The surface this nanobody covers on its target, a bacterial DUF433 domain-containing protein, is built from helices and the loops beside them. Aspartates make one part of it acidic, while a methionine, a proline, a tyrosine and a phenylalanine offer greasier places to settle.

The target sequence: MGNNLITISPEIMGGTPVFGGTRVPVQTLFEYLEAGDTIDDFLDGFPTVTREQVVAVLETAKVRVLTEVR

The starting nanobody: EVQLVESGGGLVQPGGSLRLSCAASGFEFKRHISIHWVRRAPGKGEELVARIGLRDLDTYYADSVKGRFTISADISKNTAYLQMNSLRVEDTAVYYCARGALLYYGSDYSYYIHHWGQGTLVTVSS

The predicted pose of the binder on its target:
């Protein structure tokens, strides 16, 4: 259990993947970045999420993308 | 550190007008945030009155206030406003300013409100 990066629970946002310890959907980060907002803008809007969590999610996505195309 | 301070409330006769202000400090008005006006009448629940998203200045109004109230924001003054015209007795309430941000999940969205002001009382009485 511990500090899971992403939590999926039917009791939280109907099972939507959220940043661990929050009710903030991980999808929200990507929508903000795709709209041209910064990581700092996202963290200002959702202060329960840490920069470390944001970077960890981005690193996971980066590894996945680089592994899939190689 | 984040603070929202409402002002402009008071006593006004039916049909009158008031302009509420919401001065923000500890953060700057930026495109990722939204400003909300929520009111609570004595012994009643909260009602979202109006909202403005700062990305495109998109607005929402409760049906009960459409055509009478106008929300706006002055980014250079870090202040939002609620112009209330044609006031009615049922508009009597404590009016709160709140800061939110857009949450996305699936094809839906909602607003996460994380900071509230102290409220300003509006009394509409003859």
């Amino acid at each position: 259990m511990g500090n899971n990066l992403i939590t999926i629970s039917p009791e939280i946002m109907g099972g939507t993947p959220v940043f661990g310890g929050t009710r903030v959907p991980v999808q929200t980060l990507f929508e903000y970045l795709e709209a041209g907002d910064t990581i700092d803008d996202f963290l200002d809007g959702f202060p329960t999420v840490t920069r470390e969590q944001v970077v960890a999610v981005l690193e996971t996505a980066k590894v996945r993308v680089l592994t899939e195309v190689r | 550190e984040v603070q929202l301070v409402e002002s402009g409330g008071g006593l006004v006769q039916p049909g009158g007008s008031l302009r509420l202000s919401c001065a923000a400090s500890g953060f700057e008005f930026k495109r990722h945030i939204s400003i909300h006006w929520v009111r609570r009448a004595p012994g009643k629940g909260e009602e979202l009155v109006a909202r403005i998203g700062l990305r495109d200045l998109d607005t929402y109004y409760a049906d009960s206030v459409k055509g009478r109230f106008t929300i706006s924001a002055d980014i250079s003054k870090n202040t939002a406003y609620l112009q209330m015209n044609s006031l009615r007795v049922e508009d009597t309430a404590v009016y709160y300013c709140a800061r939110g941000a857009l949450l996305y999940y699936g094809s839906d969205y909602s607003y996460y409100i994380h900071h509230w002001g102290q409220g300003t009382l509006v009394t509409v009485s003859s």

Every structure and outcome here comes from computer prediction, with nothing measured in an assay. Residues are numbered sequentially along each chain, not by an antibody scheme.

At the start, the binder's CDR1 and CDR2 loops meet the aspartates, and CDR3 supplies most of the hydrophobic contact. Each round mutates the incumbent, the best binder so far.

Round 1 puts glutamate in place of Ile33 and arginines in place of Leu103 and Tyr105. On the target, Ile33 grazes Asp44, Leu103 rests on Val24, Pro25 and Phe46, and Tyr105 covers Met13 and Pro25. This binder is predicted to engage the target far less tightly than the starting design, and is dropped. No reliable pose emerges, plausibly because charges land on greasy surface and an acid approaches an acid.

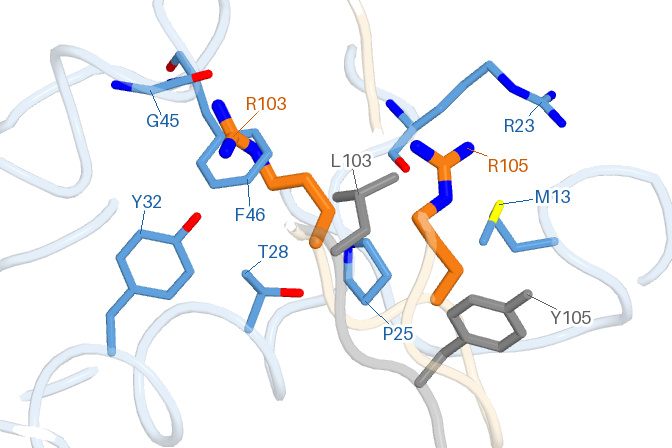
Arginines at 103 and 105, overlaid on the earlier pose near target Met13, Pro25 and Phe46, with old side chains gray, new ones orange and target residues blue. In every panel, a dashed line is a polar contact in that particular model; the description keeps to bonds found in a majority of the models.

Round 2 tries glycine in place of Leu57, valine in place of Ala101 and isoleucine in place of Leu103. Leu57 has no lasting contact, Ala101 lies against target Gly45 and Phe46, and Leu103 against target Val24, Pro25 and Phe46. With these mutations, predicted binding improves, and all three enter the incumbent. Val101 keeps the same partners, Ile103 lets go of Val24, and binder His114 now leans on target Gly45. The branched side chains may fit more snugly around Phe46, though no single mutation can be credited.

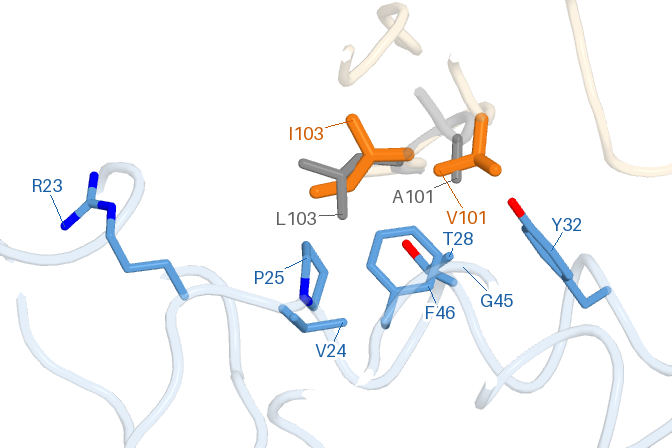
Valine at 101 and isoleucine at 103, with target Pro25, Gly45 and Phe46.

Round 3 brings glutamine in place of Lys30, alanine in place of Val101 and glutamate in place of Tyr105. Lys30 forms a salt bridge with target Asp41, Val101 meets target Gly45 and Phe46, and Tyr105 touches target Met13. When these are introduced, the modelled complex is far weaker, so the incumbent stays. The pose is uncertain, but losing a charge pair and setting an acid beside methionine could both hurt.

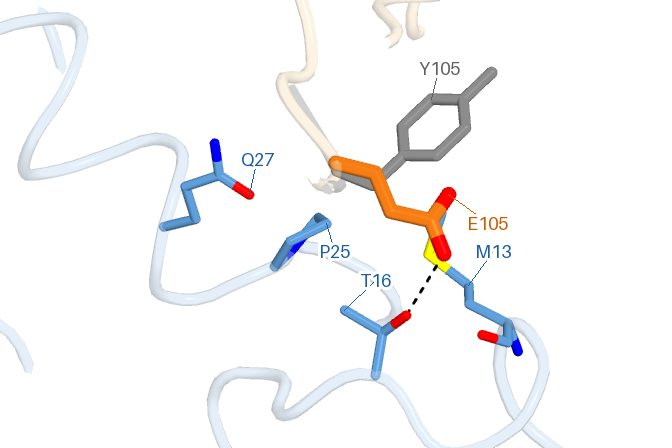
Glutamate in place of Tyr105, near target Met13 and Pro25.

Round 4 tests tyrosine in place of Arg99, phenylalanine in place of Leu102 and arginine in place of Tyr112. Arg99 grips target Asp44, the Leu102 backbone hydrogen-bonds to target Tyr32, and Tyr112 sits against target Phe46. Honestly, this mutant looks like a long step backward in the prediction. It cannot be placed reliably, perhaps because a salt bridge and an aromatic contact go together.

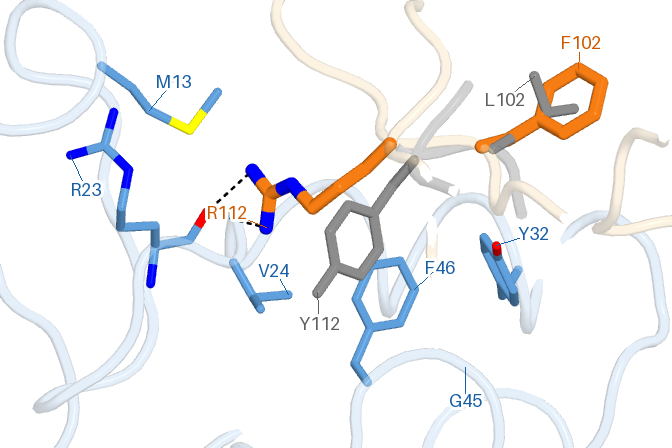
Phenylalanine at 102 and arginine at 112, with target Tyr32 and Phe46.

Round 5 has tyrosines in place of Ile33 and Val101, and serine in place of Ile103. Ile33 brushes target Asp44, while Val101 and Ile103 share target Phe46 and reach Gly45 and Pro25 respectively. Expected binding: much worse than the incumbent's. Tyr101 hydrogen-bonds to target Asp44 and Ser103 to target Thr28, but Ser103 misses Pro25 and binder His32 loses its bond to Asp44. The new polar contacts apparently cannot repay what they displace.

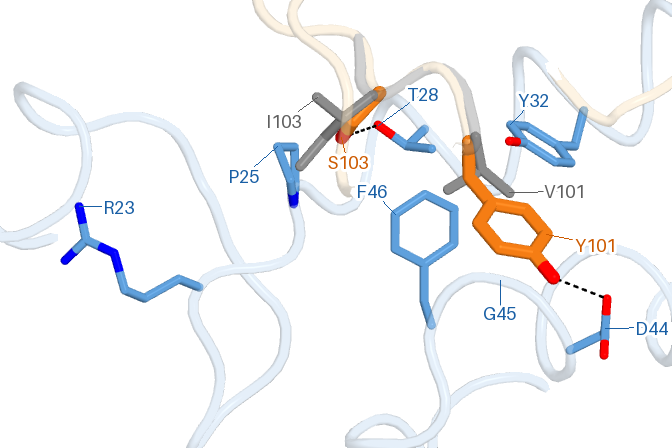
Tyrosine at 101 and serine at 103, with target Thr28, Asp44 and Phe46.

Round 6 puts histidine in place of Tyr104, glutamine in place of Gly106 and serine in place of His114. Tyr104 lies across target Thr28, Glu31 and Tyr32, the Gly106 backbone bonds to target Gln27, and His114 touches target Gly45. Once these are in, the binder is predicted to bind more loosely, and they are discarded. The backbone bonds survive, but His104 no longer presses on Thr28, Ser114 loses contact, and binder Tyr112 leaves target Phe46. Thinner packing is the likely cost.

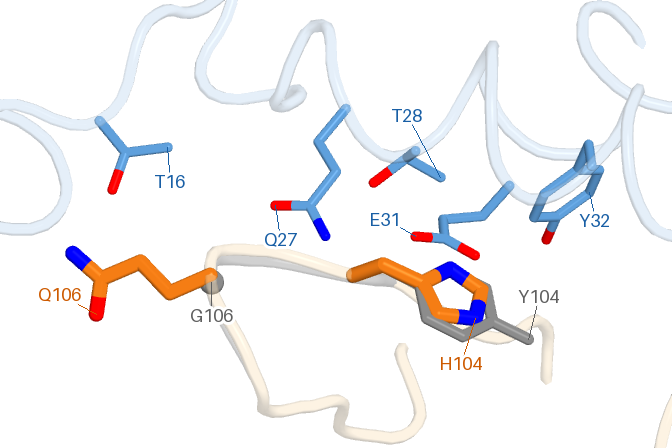
Histidine at 104 and glutamine at 106, with target Gln27, Thr28, Glu31 and Tyr32.

Round 7 uses phenylalanine in place of Leu102 and leucines in place of Gly106 and His114, whose target partners are Tyr32, Gln27 and Gly45 respectively. The binder bearing them is computed to engage far less tightly than the incumbent. All three positions keep their partners, though binder Tyr112 again slips off target Phe46. The contacts hardly explain so large a drop.

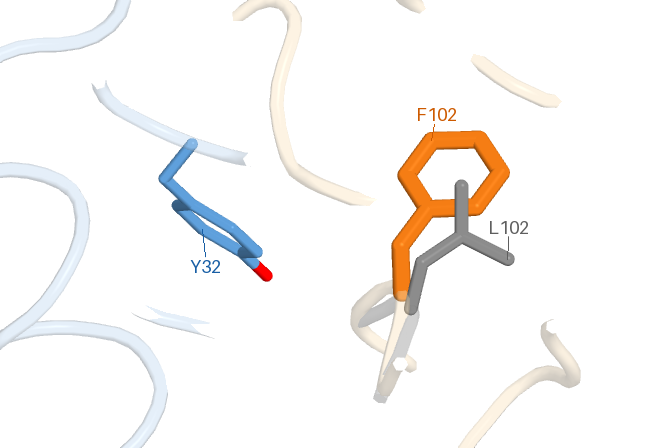
Phenylalanine in place of Leu102, beside target Tyr32.

Round 8 introduces leucine in place of Val101, tyrosine in place of Ile103 and glutamine in place of Gly106. The first two positions flank target Phe46, and the glycine bonds to target Gln27. If these were adopted, binding would be expected to suffer badly. No dependable pose is found. Every replacement is larger, so crowding is a reasonable guess.

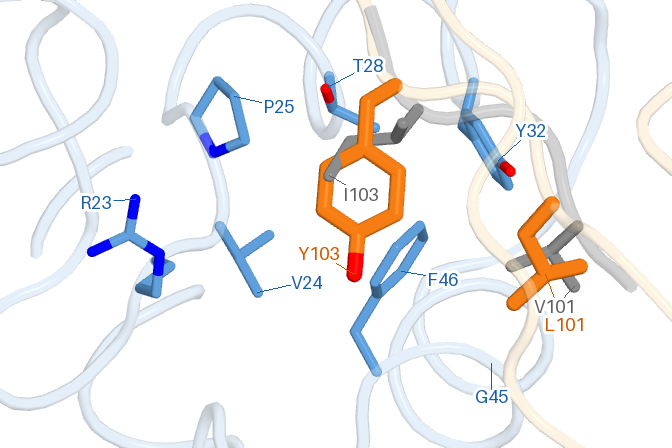
Leucine at 101 and tyrosine at 103, with target Pro25, Gly45 and Phe46.

Round 9 sets leucines in place of Phe27 and Tyr112, and phenylalanine in place of Arg99. Phe27 has no stable partner, Tyr112 meets target Phe46, and Arg99 pairs with target Asp44. With these introduced, the predicted complex is much weaker. Leu112 still reaches Phe46, but Phe99 holds nothing. Binder His32 also loses its hydrogen bonds to target Asp41 and Asp44, and binder Arg55 its salt bridge to target Asp37, suggesting a wider loosening along the acidic patch.

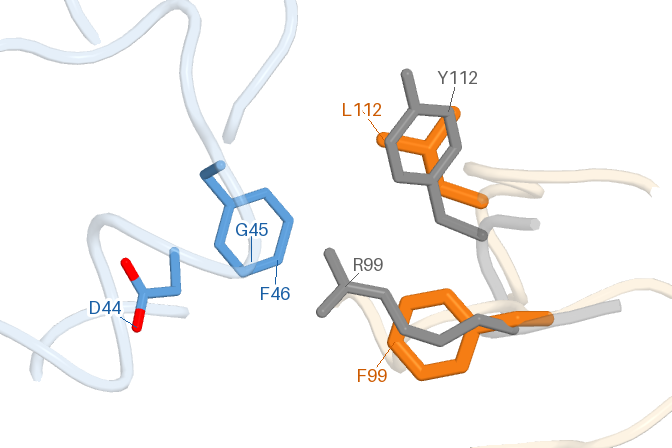
Phenylalanine at 99 and leucine at 112, with target Asp44, Gly45 and Phe46.

Round 10 tries histidine in place of Val101, serine in place of Leu102 and tyrosine in place of Gly106. Val101 nestles against target Gly45 and Phe46, and the others bond through their backbones to target Tyr32 and Gln27. As modelled, the mutant looks like a major setback. It has no trustworthy pose, possibly because CDR3 cannot keep its shape with two new rings and less hydrophobic support.

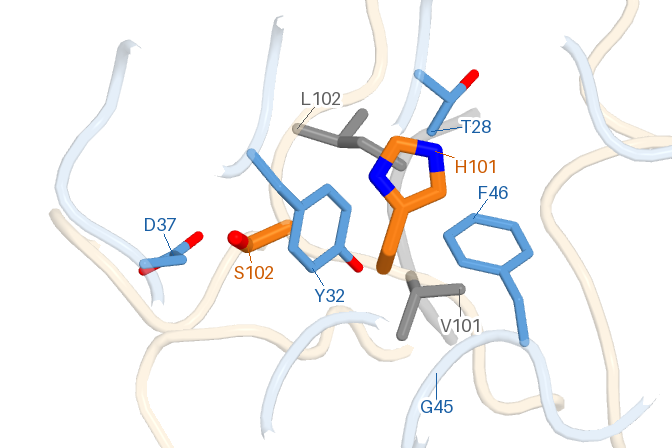
Histidine at 101 and serine at 102, with target Tyr32, Gly45 and Phe46.

Round 11 puts threonine in place of the binder's Glu28, alanine in place of Ser34 and glycine in place of Ser107. None of the three touches the target consistently. Predicted binding: better than the incumbent's, so all three carry forward. The new residues make no lasting contact either, but binder Leu102 now rests against target Tyr32. The loops may settle differently, or shedding a negative charge may suit an acidic target.

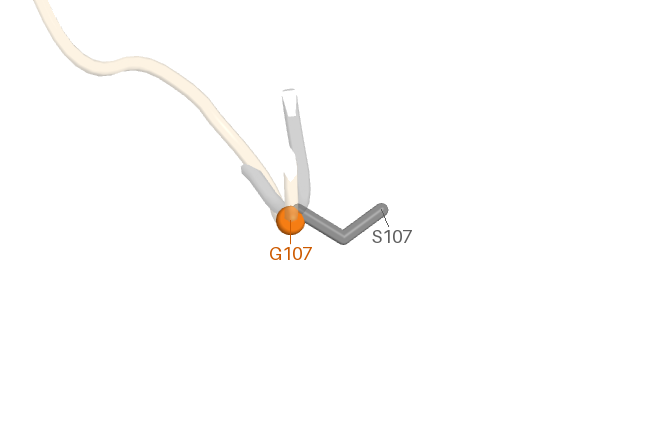
Glycine in place of Ser107, with no target residue close enough to draw.

Round 12 makes one mutation, tryptophan in place of His32. This histidine lies against target Tyr32 and Asp41 and hydrogen-bonds to target Asp44. Once it is replaced, the binder is predicted to hold far more loosely. Trp32 touches target Tyr32, Asp37 and Asp41, but the Asp44 bond disappears, as does the salt bridge from binder Lys30 to Asp41. The bigger ring seems to disrupt a polar network that histidine fits.

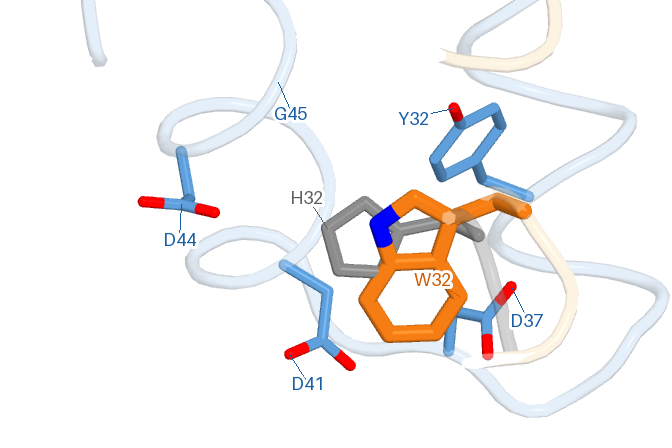
Tryptophan in place of His32, among target Tyr32, Asp37, Asp41 and Asp44.

Round 13 tests glutamate in place of Asp58, a CDR2 residue with no regular target contact. This binder is predicted to engage about as tightly as the incumbent, which stays. Glu58 finds no partner either, and keeping the same charge outside the interface presumably changes little.

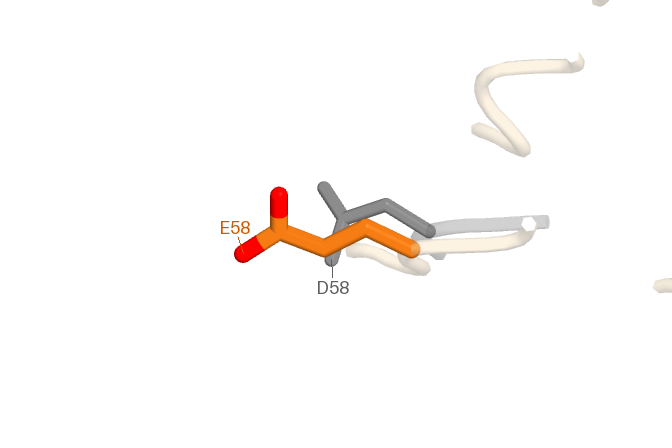
Glutamate in place of Asp58, with no target residue in range.

Round 14 combines tyrosine in place of Ile33, tryptophan in place of Ile103 and arginine in place of Tyr105. Ile33 has no steady partner, while Ile103 and Tyr105 together cover target Met13, Pro25 and Phe46. If these were kept, modelled binding would be severely compromised. Tyr33 bonds to target Asp44, Trp103 spreads onto target Met13 and Thr28, and Arg105 bonds to the Met13 backbone. Yet binder Arg99 loses its bond to the Asp44 backbone, and Leu102 its packing against target Tyr32. The added bulk may push existing contacts out of register.

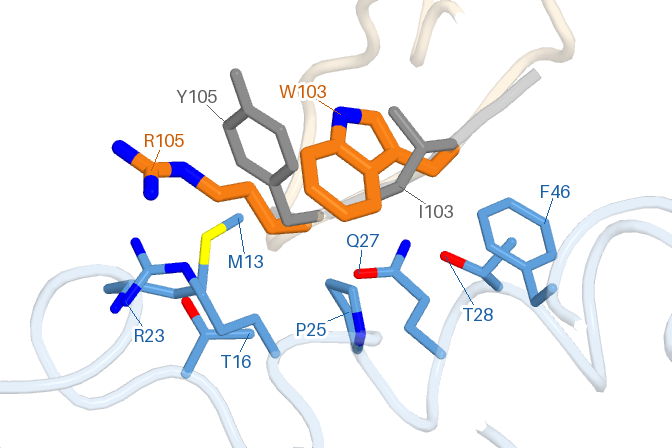
Tryptophan at 103 and arginine at 105, with target Met13, Pro25, Thr28 and Phe46.

Round 15 isolates phenylalanine in place of Arg99, which holds target Asp44 by a salt bridge and a hydrogen bond to its backbone. When this is introduced, the computed complex is far weaker, and no credible pose remains. Phenylalanine can supply neither interaction, which suggests the arginine is an anchor.

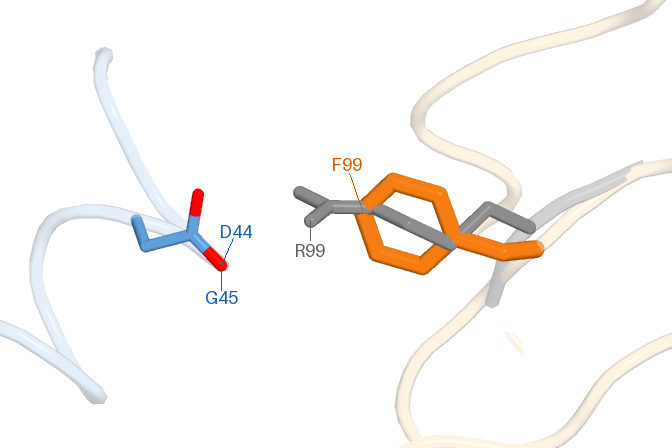
Phenylalanine in place of Arg99, overlaid on the earlier pose beside target Asp44 and Gly45.

Round 16 puts phenylalanine in place of Leu54, a CDR2 residue without a persistent target contact. In the prediction, this mutant looks like an improvement, and it becomes the incumbent. Phe54 has no such contact either, so the interface offers no explanation. The ring might help brace the binder's own loops.

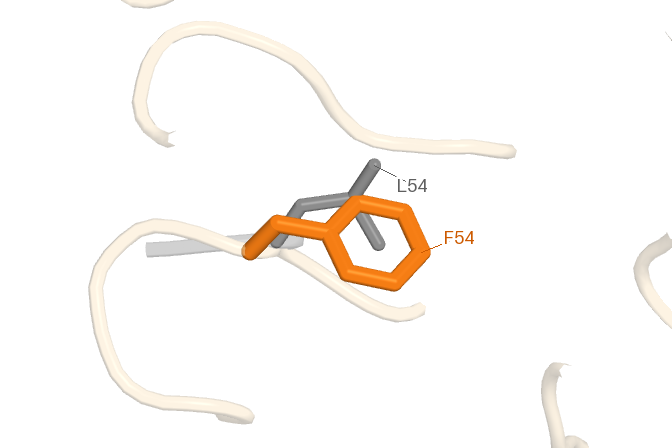
Phenylalanine in place of Leu54, with no target residue near enough to show.

Round 17 brings valine in place of Arg31, phenylalanine in place of Tyr104 and isoleucine in place of Gly106. Arg31 forms a salt bridge with target Asp37, Tyr104 spans target Gln27, Thr28, Glu31 and Tyr32, and Gly106 bonds to Gln27. Expected binding: far worse than the incumbent's. Phe104 and Ile106 preserve their positions' contacts, but Val31 only skims target Ala35, and binder His32 trades its bonds to target Asp41 and Asp44 for one to Asp37. Disruption at the acidic patch is a plausible cause.

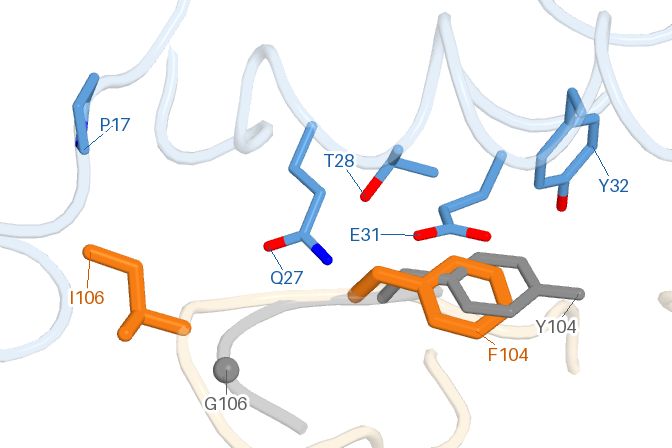
Phenylalanine at 104 and isoleucine at 106, with target Gln27, Thr28, Glu31 and Tyr32.

Round 18 tries histidine in place of Arg31, lysine in place of Arg99 and asparagine in place of Tyr104. The arginines pair with target Asp37 and Asp44, and the tyrosine lies along the helix carrying target Thr28. With these changes, the binder is expected to bind much more loosely, and its pose is unresolved. Lysine keeps the charge but lacks arginine's hydrogen-bonding geometry, though either other mutation could be responsible.

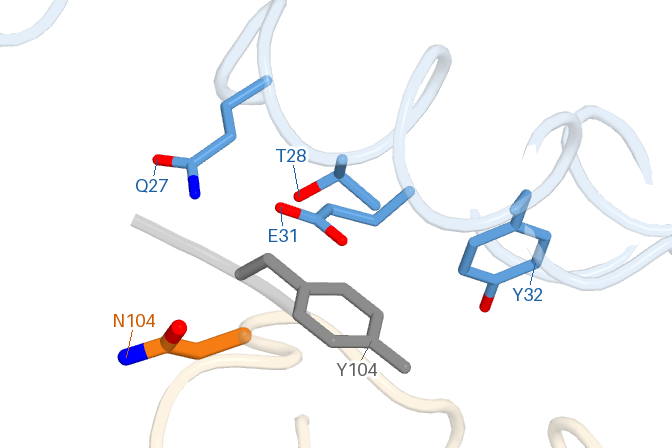
Asparagine in place of Tyr104, overlaid on the earlier pose near target Thr28, Glu31 and Tyr32.

Round 19 puts arginine in place of Tyr104, which covers target Gln27, Thr28, Glu31 and Tyr32 and bonds to Thr28 through its backbone. The binder bearing it is predicted to engage far less tightly than the incumbent, and has no convincing pose. Although arginine could in principle pair with Glu31, this stretch of helix appears to prefer a broad aromatic ring.

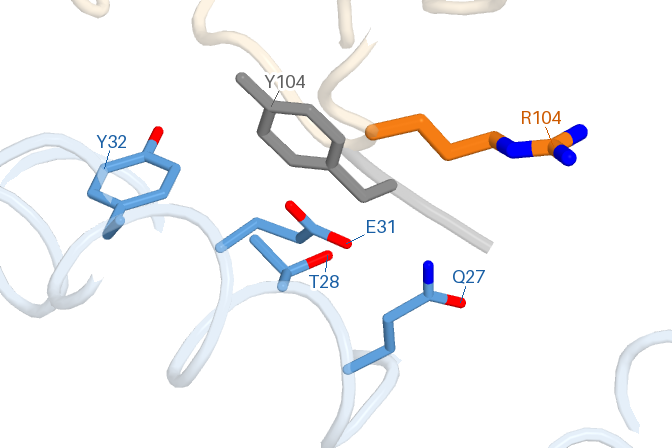
Arginine in place of Tyr104, overlaid on the earlier pose near target Gln27, Thr28, Glu31 and Tyr32.

The best design overall is the incumbent from round 16, predicted to bind far better than the start and with a confidently modelled interface. This binder carries Gly57, Val101 and Ile103 from round 2, Thr28, Ala34 and Gly107 from round 11, and Phe54.

Its sequence: EVQLVESGGGLVQPGGSLRLSCAASGFTFKRHIAIHWVRRAPGKGEELVARIGFRDGDTYYADSVKGRFTISADISKNTAYLQMNSLRVEDTAVYYCARGVLIYYGGDYSYYIHHWGQGTLVTVSS

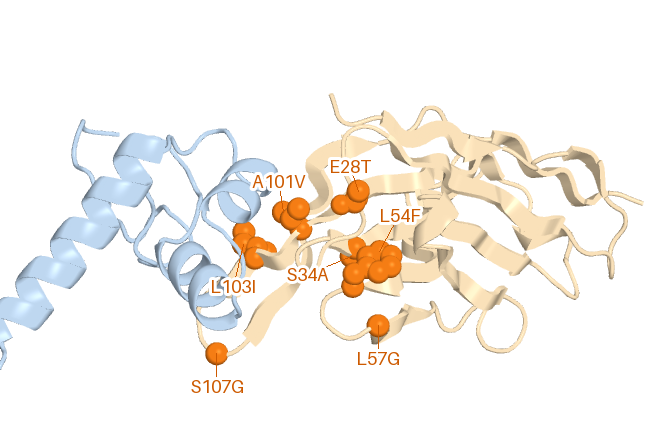
The whole final complex, with the target pale blue, the binder pale orange and side chains that differ from the start as orange spheres.

At the target's acidic patch, the predictions favor positive charges and hydrogen-bond donors: binder Lys30 for target Asp41, Arg31 for Asp37 and Arg99 for Asp44, with a compact His32 linking Asp41 and Asp44. The case is strongest for Arg99 and His32, where single mutations are costly.

Over the greasy surface, they favor modest branched side chains at binder positions 101 and 103 around target Phe46, supported by binder Tyr112 and His114, with Tyr105 covering target Met13 and Pro25. Along the helix, they favor an aromatic ring at binder position 104, best as tyrosine among the designs tried, and backbone hydrogen bonds from positions 102, 104 and 106 to target Tyr32, Thr28 and Gln27.

They disfavor charges on the hydrophobic patch, large rings at 101 or 103, and replacing Gly106, although those lessons come from combined mutations. New contacts that displace established ones also fare poorly. The predicted gains come from designs that preserve the charged anchors while making small hydrophobic adjustments or changing loop residues outside the direct interface.